# A nanobody interface with a bacterial MIP18 family-like domain-containing protein

The starting design is a nanobody that lays its CDR3 loop along a proline- and tryptophan-rich stretch of the target, a bacterial MIP18 family-like domain-containing protein.

Target sequence: MTENLNNQNQQSNNLDAETLKEQLKQIVDPEININIVDLGLVYKVENKDGDILIDMTLTSPVCPFGEVVKSETIRILKELPGVKEVHINIVWDPPWNPWEMASEEAKLQLGLL

Starting nanobody: EVQLVESGGGVVQPGGSLRLSCAASGFSISGAILYWYRQAAGIERELIASITRKGVTTYVDSVKGRFTISRDNSENTMYLQMNSLRAEDTGLYYCAAMYFREGRPPLTYWGQGTLVTVSS

Computed backbone of the complex, before any changes:
Amino acid sequence: MTENLNNQNQQSNNLDAETLKEQLKQIVDPEININIVDLGLVYKVENKDGDILIDMTLTSPVCPFGEVVKSETIRILKELPGVKEVHINIVWDPPWNPWEMASEEAKLQLGLL
Amino acid sequence: EVQLVESGGGVVQPGGSLRLSCAASGFSISGAILYWYRQAAGIERELIASITRKGVTTYVDSVKGRFTISRDNSENTMYLQMNSLRAEDTGLYYCAAMYFREGRPPLTYWGQGTLVTVSS
């Protein structure tokens, strides 16, 4: 057990949910060509001691791109320090609603504003 | 009743061209992002082109430079111009729409498909 300032350095190296979610902005929905975070498709991000748990949805339940989005999410996050495994759960409840869930920038690009 | 009806498919020689149409009824395409998908036998449908409500287009690499998606909101119709066709372009071509409704989740509509055969 370390009893000095090394704990603070170790804590500063732990990736919080907001940092992980920012990394996911690199992933673009191939049907819409807007990143999945700005679209509001990422519902939950947790880091439990290096095991990353993600709940996300897709723009349509018949969307064939779920596997591409999942594989890109895993690839990007596994390159980060301290990440052991990435677990992705595709969820459909609540259904995606861009009026409530998309950023203002994404709404502008979608033509909703 | 909402419908998307594709037309313009047929048999064409390699190097040839076809123009597909997708006529919508029961909703205005001005409220939708529009898509073309294709499906070769025994394979999942693949997205090949999309066009946003504001006219921004996206294509998969295999069709870039050969295919052009467009929309005519006044005719409630979308198009796919297909040039320099290859045998690999053979398949059933579907149009689809993601229709946005204010304050509610979007709805997805599909057409029934039009067959394109590229053979020598």
């Amino acid at each position: 057990m370390t009893e000095n300032l090394n704990n603070q350095n170790q804590q500063s190296n732990n990736l919080d949910a907001e940092t992980l979610k920012e990394q996911l902005k690199q992933i673009v929905d191939p049907e819409i060509n807007i990143n999945i975070v700005d679209l509001g498709l990422v519902y939950k991000v947790e880091n439990k001691d290096g095991d990353i748990l993600i709940d996300m949805t897709l723009t349509s339940p018949v969307c064939p791109f779920g596997e591409v989005v999942k594989s890109e999410t895993i690839r990007i996050l596994k390159e980060l320090p301290g990440v052991k495994e990435v677990h992705i759960n595709i969820v459909w409840d609540p259904p995606w609603n861009p009026w409530e869930m998309a950023s203002e920038e994404a709404k502008l690009q979608l033509g909703l504003l | 009743e909402v419908q998307l009806v594709e037309s313009g498919g047929g048999v064409v020689q390699p190097g040839g061209s076809l123009r597909l149409s997708c006529a919508a009824s029961g909703f205005s395409i001005s409220g939708a992002i529009l898509y073309w998908y294709r499906q070769a036998a025994g394979i999942e449908r693949e997205l090949i082109a999309s066009i946003t409500r504001k006219g921004v287009t996206t294509y998969v690499d295999s069709v870039k430079g050969r295919f052009t998606i467009s929309r005519d909101n006044s005719e409630n119709t979308m198009y796919l111009q297909m040039n320099s066709l290859r045998a690999e372009d053979t398949g059933l071509y579907y149009c689809a729409a993601m229709y946005f409704r204010e304050g509610r989740p979007p709805l997805t509509y599909w057409g029934q498909g039009t067959l394109v055969t590229v053979s020598s």

Numbering is sequential along each chain, not by an antibody scheme. CDR3 covers target Pro95 to Trp99, CDR1 and the framework gather around target Glu31 and Ile32, and CDR2 meets the target's C-terminal end. All structures and effects on binding described here are computed rather than measured. Each variant is made from the best design so far and compared with it, and mutations are always in the binder.

## CDR3 and the CDR1 tyrosine

What does T108L do near the end of CDR3?

Prediction: The modelled interface deteriorates. Threonine and leucine both only graze target Ser60, so the larger, nonpolar side chain finds no extra packing.

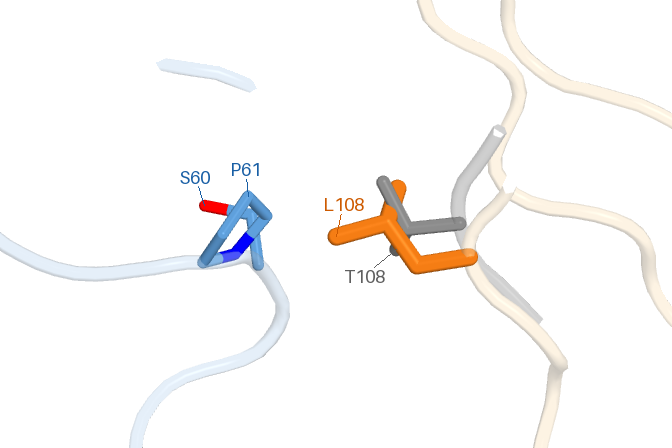
T108L beside target Ser60 and Pro61, with the old side chain gray, the new one orange and target residues blue. These views use one predicted model apiece and draw its polar contacts as dashes; the discussion ignores those that don't recur across predictions.

What follows from Y35Q+R104F, in CDR1 and CDR3?

Prediction: The pair is strongly disfavored. Beforehand, binder Tyr35 rests against target Glu31, and binder Arg104 skims target Asn97 and Trp99. The variant cannot be placed reliably, so its contacts offer no explanation.

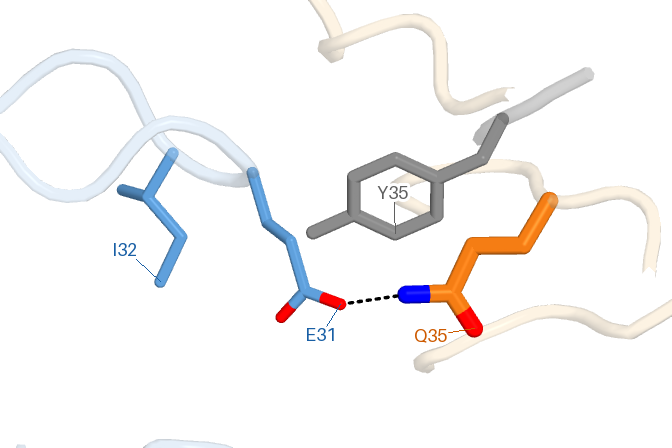
Y35Q with target Glu31 and Ile32.

How does T108H fare?

Prediction: The modelled interface improves, and the mutation is kept. Where threonine only brushed target Ser60, histidine packs against it and hydrogen-bonds to the target's Thr59 backbone. Binder Leu47 also gains contact with target Pro30. A polar ring may supply a combination of reach and bonding that threonine and leucine lack.

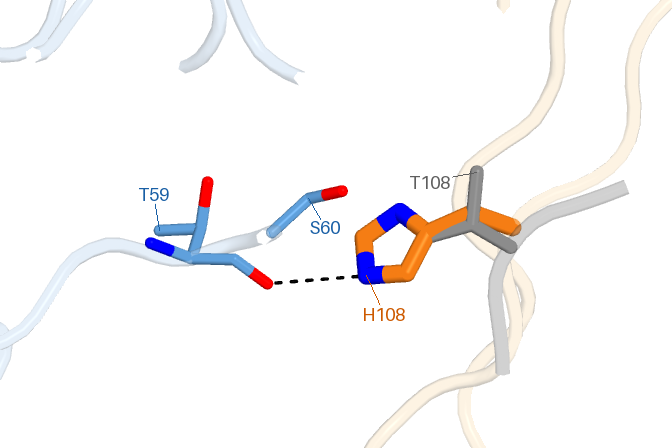
T108H with target Thr59 and Ser60.

What about Y35H+F100I?

Prediction: The effect is strongly negative. Histidine retains tyrosine's contact with target Glu31. In CDR3, isoleucine keeps target Leu112 but trades target Pro98 and Leu110 for Trp99, and binder Gly103 loses its backbone hydrogen bond to target Asn97. The loop may sit less well, though either mutation could be responsible.

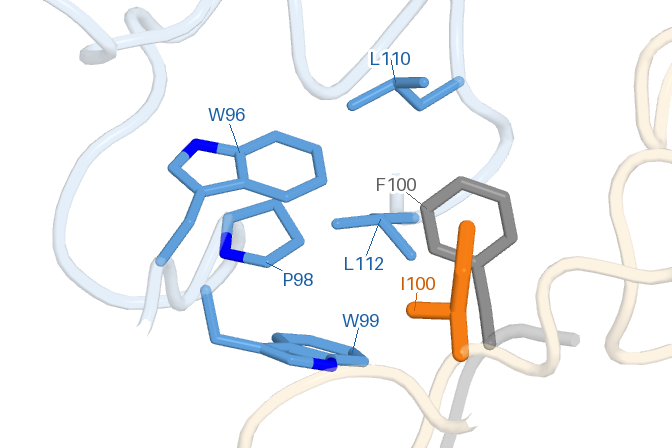
F100I among target Pro98, Trp99, Leu110 and Leu112.

How does CDR3 respond to P105F+H108Y?

Prediction: The modelled interface deteriorates sharply. The mutations replace the proline lying against target Pro95 and Asn97 and the histidine bonded to target Thr59. No dependable pose emerges to show what the new rings do.

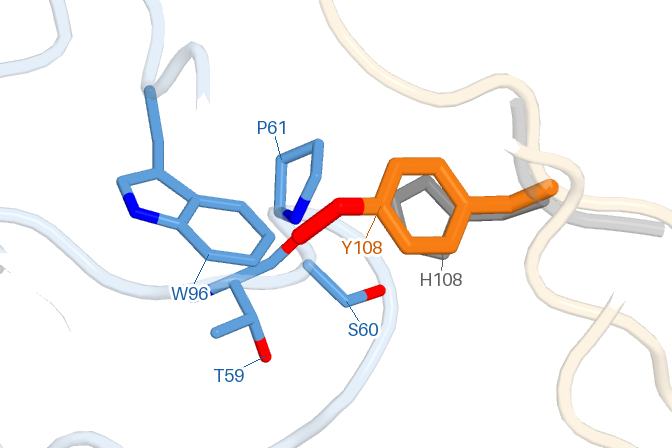
H108Y near target Thr59, Ser60 and Trp96.

And to R104F+P105M?

Prediction: This variant is expected to reduce affinity greatly. Phenylalanine, like arginine, hardly reaches target Asn97 and Trp99. Methionine keeps proline's contact with target Pro95 but gives up Asn97, and binder Leu47 leaves target Pro30. Losing proline's rigidity may matter, although that change is not isolated.

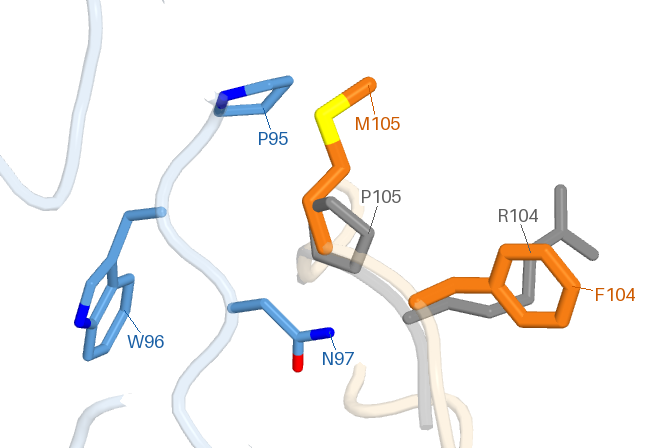
R104F+P105M with target Pro95, Trp96 and Asn97.

## CDR2 and the nonpolar side chains of CDR3

What happens with R53I+K54L in CDR2?

Prediction: The calculation favors the pair, and both mutations carry forward. Arginine and lysine hydrogen-bonded to the target backbone at Gly111 and Leu108, respectively. Now isoleucine lies against target Leu110, and leucine against target Gln109 and Gly111. This leucine-rich helix end seems to suit nonpolar packing better than long, charged side chains.

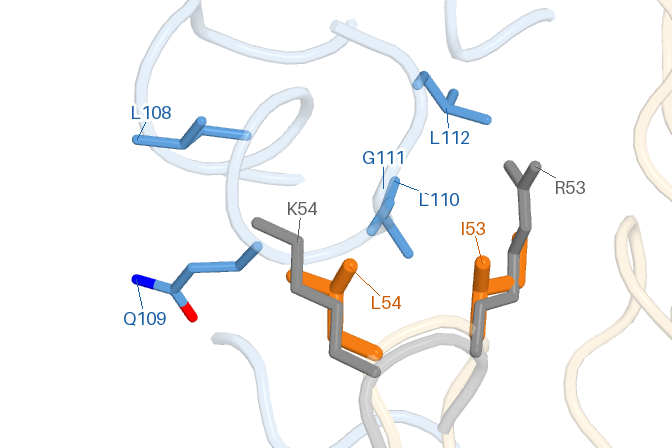
R53I+K54L beside target Leu108 through Leu112.

What does M98Y change in CDR3?

Prediction: The effect is large and negative. Tyrosine keeps methionine's packing with target Ile32, Thr59 and Trp96 and adds a hydrogen bond to the Thr59 backbone. Binder Tyr35 and Tyr37 gain contacts too, but hydrogen bonds from binder Ser50 to target Glu31 and binder Gly103 to target Asn97 disappear. The bulky ring may unsettle its surroundings.

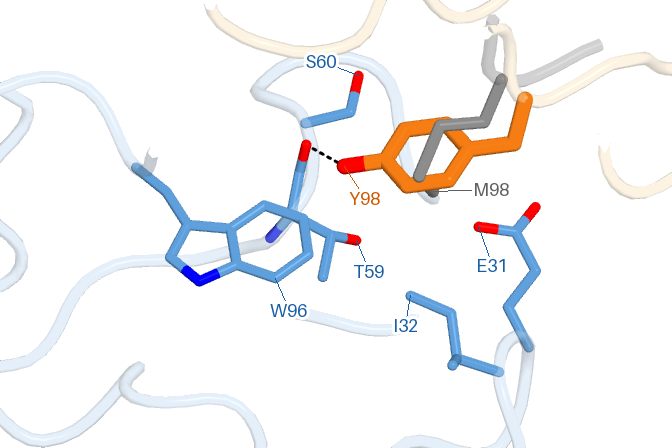
M98Y among target Ile32, Thr59 and Trp96.

And M98D at the same position?

Prediction: Aspartate is expected to reduce affinity. Methionine's packing is lost, and a negative charge sits near target Glu31, probably repelling it. Binder Phe100 also loses target Leu110.

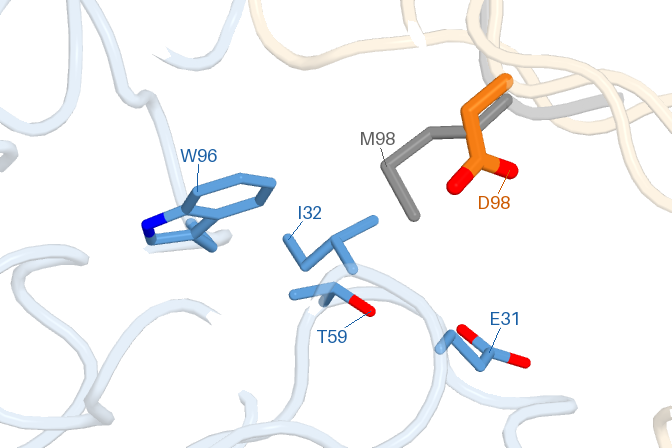
M98D with target Glu31, Ile32, Thr59 and Trp96.

What comes of adding a hydroxyl through F100Y?

Prediction: The calculation strongly disfavors it. Phenylalanine nestles among target Pro98, Leu110 and Leu112, a nonpolar patch that may accommodate a hydroxyl poorly. That reading is tentative, since the variant has no trustworthy pose.

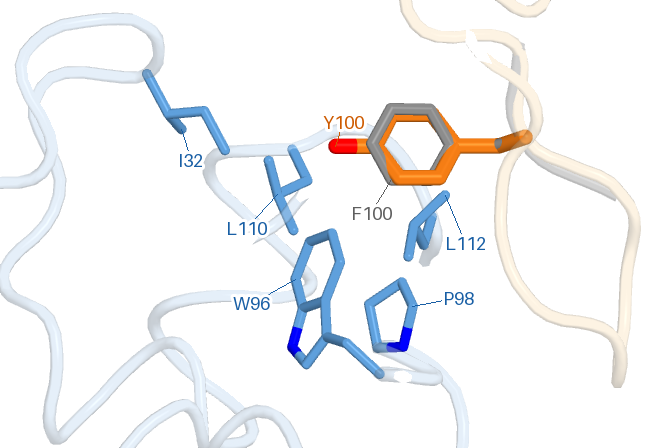
F100Y near target Pro98, Leu110 and Leu112.

How does Y35H+P106L compare?

Prediction: The modelled interface deteriorates markedly. Histidine bonds to the backbone of target Glu31, where tyrosine packed, and leucine keeps target Trp96 but exchanges Pro98 for Thr59. The nanobody shifts, losing packing with target Ile32, Pro64 and Phe65, which new hydrogen bonds apparently cannot offset.

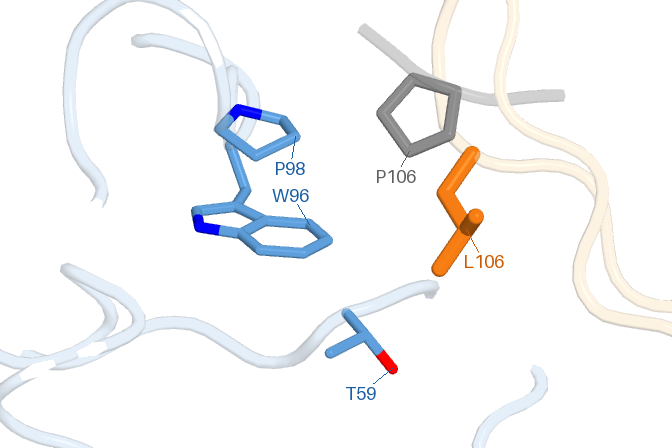
P106L with target Thr59, Trp96 and Pro98.

What is the effect of F100L+G103W?

Prediction: It is negative. Leucine reaches target Leu112 but misses Pro98 and Leu110. Tryptophan gives up glycine's backbone hydrogen bond to target Asn97 and only skims the surface. Either loss could contribute.

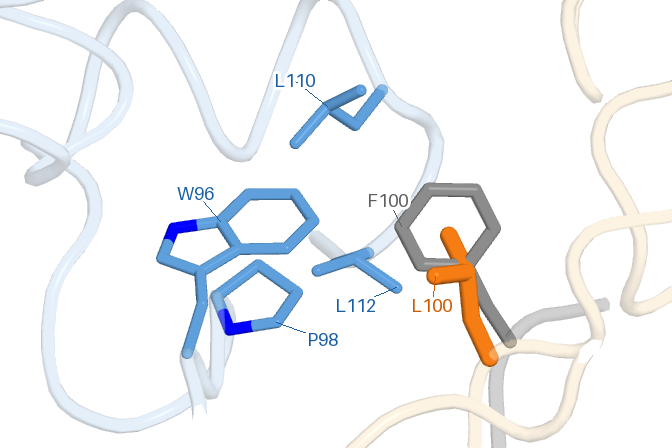
F100L among target Pro98, Leu110 and Leu112.

## The CDR2 flanks and the CDR3 tip

How does CDR2 respond to S50R+I53V?

Prediction: The pair is expected to reduce affinity substantially. Arginine keeps serine's hydrogen bond to the target's Glu31 backbone and adds bonding and packing at target Ile32, while the shorter valine scarcely reaches target Leu110. Binder Ile33, Tyr37 and Phe100 all lose packing, which may outweigh the gains.

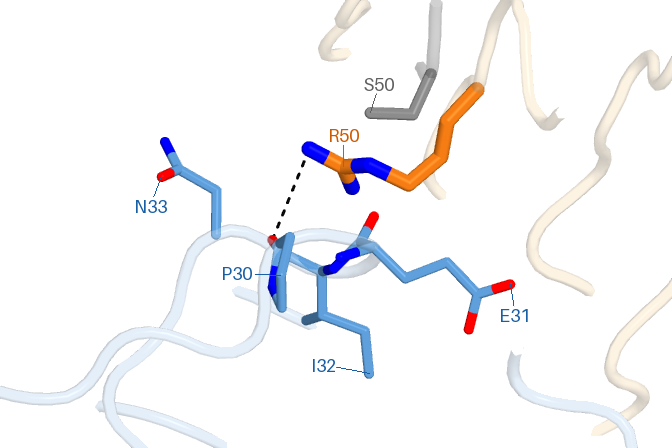
S50R beside target Pro30 through Asn33.

What does L54Y+E102L bring?

Prediction: The calculation disfavors it. Tyrosine stays on target Gly111 and swaps packing with target Gln109 for a hydrogen bond to the target's Leu113 backbone. Leucine rests on target Trp99 as glutamate did. Binder Ile33 loses target Ile32 while binder Ile53 gains Gly111, leaving no clear cause.

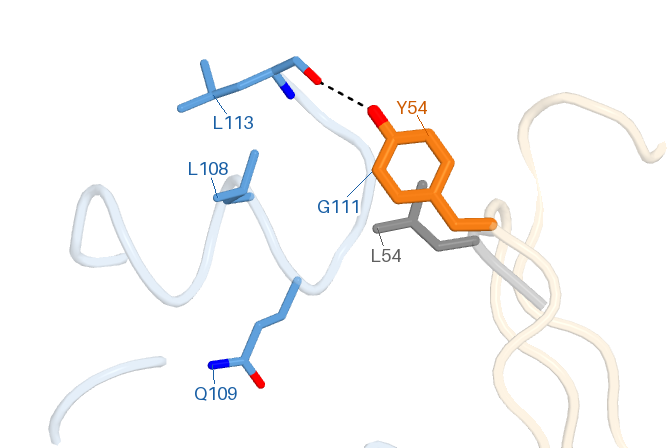
L54Y with target Gln109, Gly111 and Leu113.

What does reversing a charge with R104E do?

Prediction: The modelled interface is essentially unchanged, and the best design so far keeps arginine. Both side chains only brush target Asn97 and Trp99, so charge here seems to matter little.

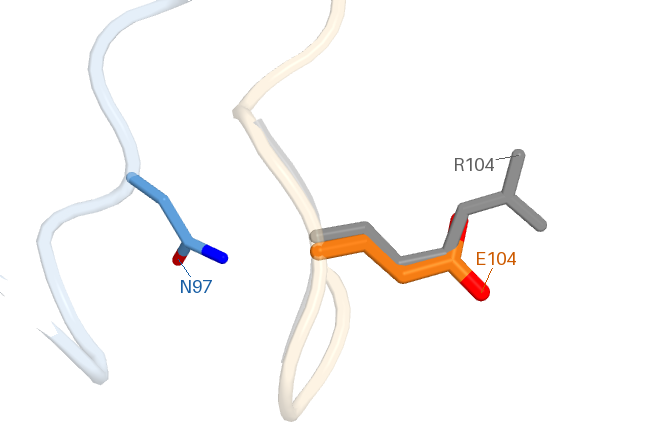
R104E beside target Asn97.

What about E102W?

Prediction: The effect is strongly negative. Glutamate lay against target Trp99, whereas tryptophan meets target Asp29 and Phe65 in a shifted pose. Binder Ile33 and Tyr37 lose packing and binder Ser50 loses its hydrogen bond, suggesting that the ring is accommodated at the expense of the wider fit.

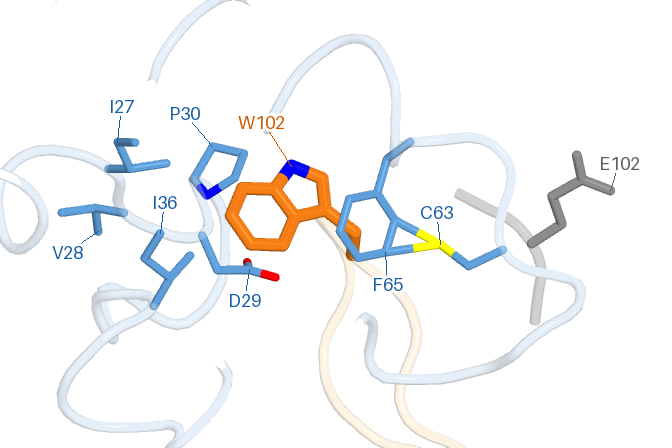
E102W near target Asp29 and Phe65, with the old binder laid onto the new pose.

How does T58R+R101P fare?

Prediction: It is expected to enhance affinity, and both mutations are kept. Arginine packs against target Asn33, which threonine hardly reached. Proline preserves the backbone hydrogen bond to target Trp99 and may stiffen CDR3. Binder Arg104 gains a backbone bond to Trp99, and binder Tyr35 bonds to the target's Glu31 backbone, although binder Ile33, Ser50 and Met98 lose contacts. Neither mutation can be credited alone.

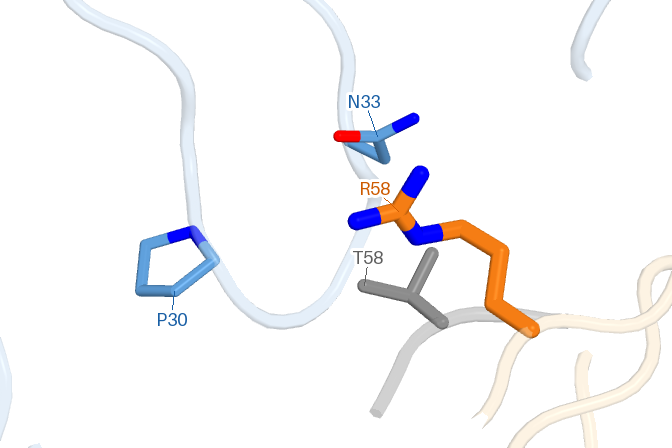
T58R with target Pro30 and Asn33.

What results from R58L+P106I?

Prediction: The modelled interface deteriorates. Leucine still meets target Asn33, and isoleucine adds target Thr59 to proline's contacts with Trp96 and Pro98. However, binder Arg104 loses its backbone bond to target Trp99, hinting that loop shape matters more than added packing.

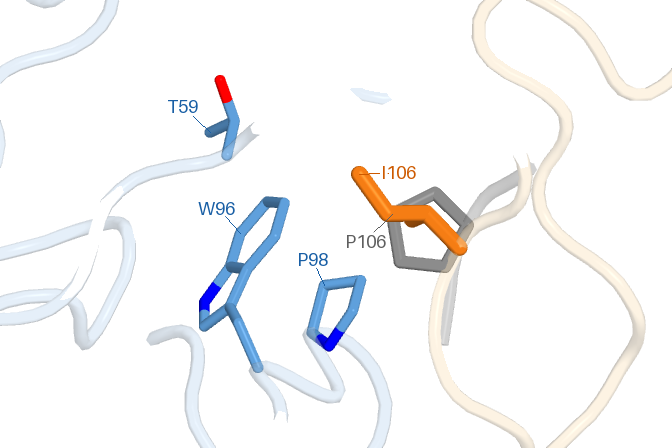
P106I with target Thr59, Trp96 and Pro98.

## The whole interface

The best design overall carries R53I+K54L+T58R+R101P+T108H. Its interface is modelled with confidence and is strongly favored over that of the start.

Final nanobody: EVQLVESGGGVVQPGGSLRLSCAASGFSISGAILYWYRQAAGIERELIASITILGVTRYVDSVKGRFTISRDNSENTMYLQMNSLRAEDTGLYYCAAMYFPEGRPPLHYWGQGTLVTVSS

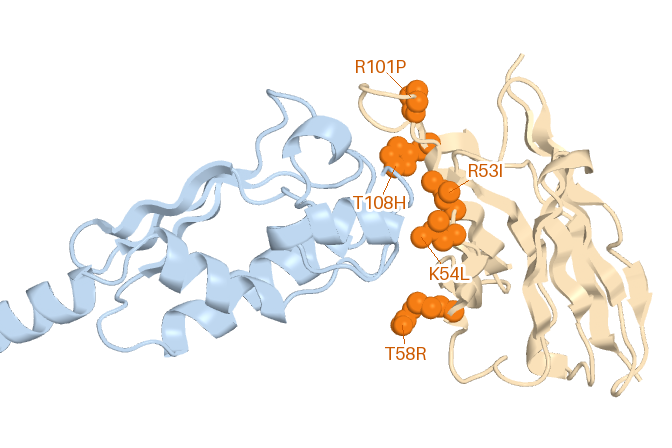
The final complex, with the target pale blue, the binder pale orange and side chains that differ from the start as orange spheres.

What does this target want from a binder?

The predictions favor a CDR3 that follows target Pro95 to Trp99, with backbone hydrogen bonds from binder Pro101, Gly103 and Arg104 and packing from binder Pro105 and Pro106. They prefer phenylalanine at binder position 100 against target Pro98 and Leu112, flexible, nonpolar methionine at 98 against target Ile32, and a hydrogen-bonding histidine at 108 beside target Thr59.

Around target Glu31, the favored design retains binder Tyr35, Tyr37 and Leu47. Its CDR2 offers aliphatic side chains at 53 and 54 to the target's C-terminal end and arginine at 58 to target Asn33, though these preferences come from paired mutations.

The calculations argue against an acid or a bulky ring at binder position 98, a hydroxyl at 100 and tryptophan at 102. They also disfavor every paired variant that replaces binder Tyr35, Pro105 or Pro106. Extra local contacts are not expected to help when they shift the nanobody out of its pose.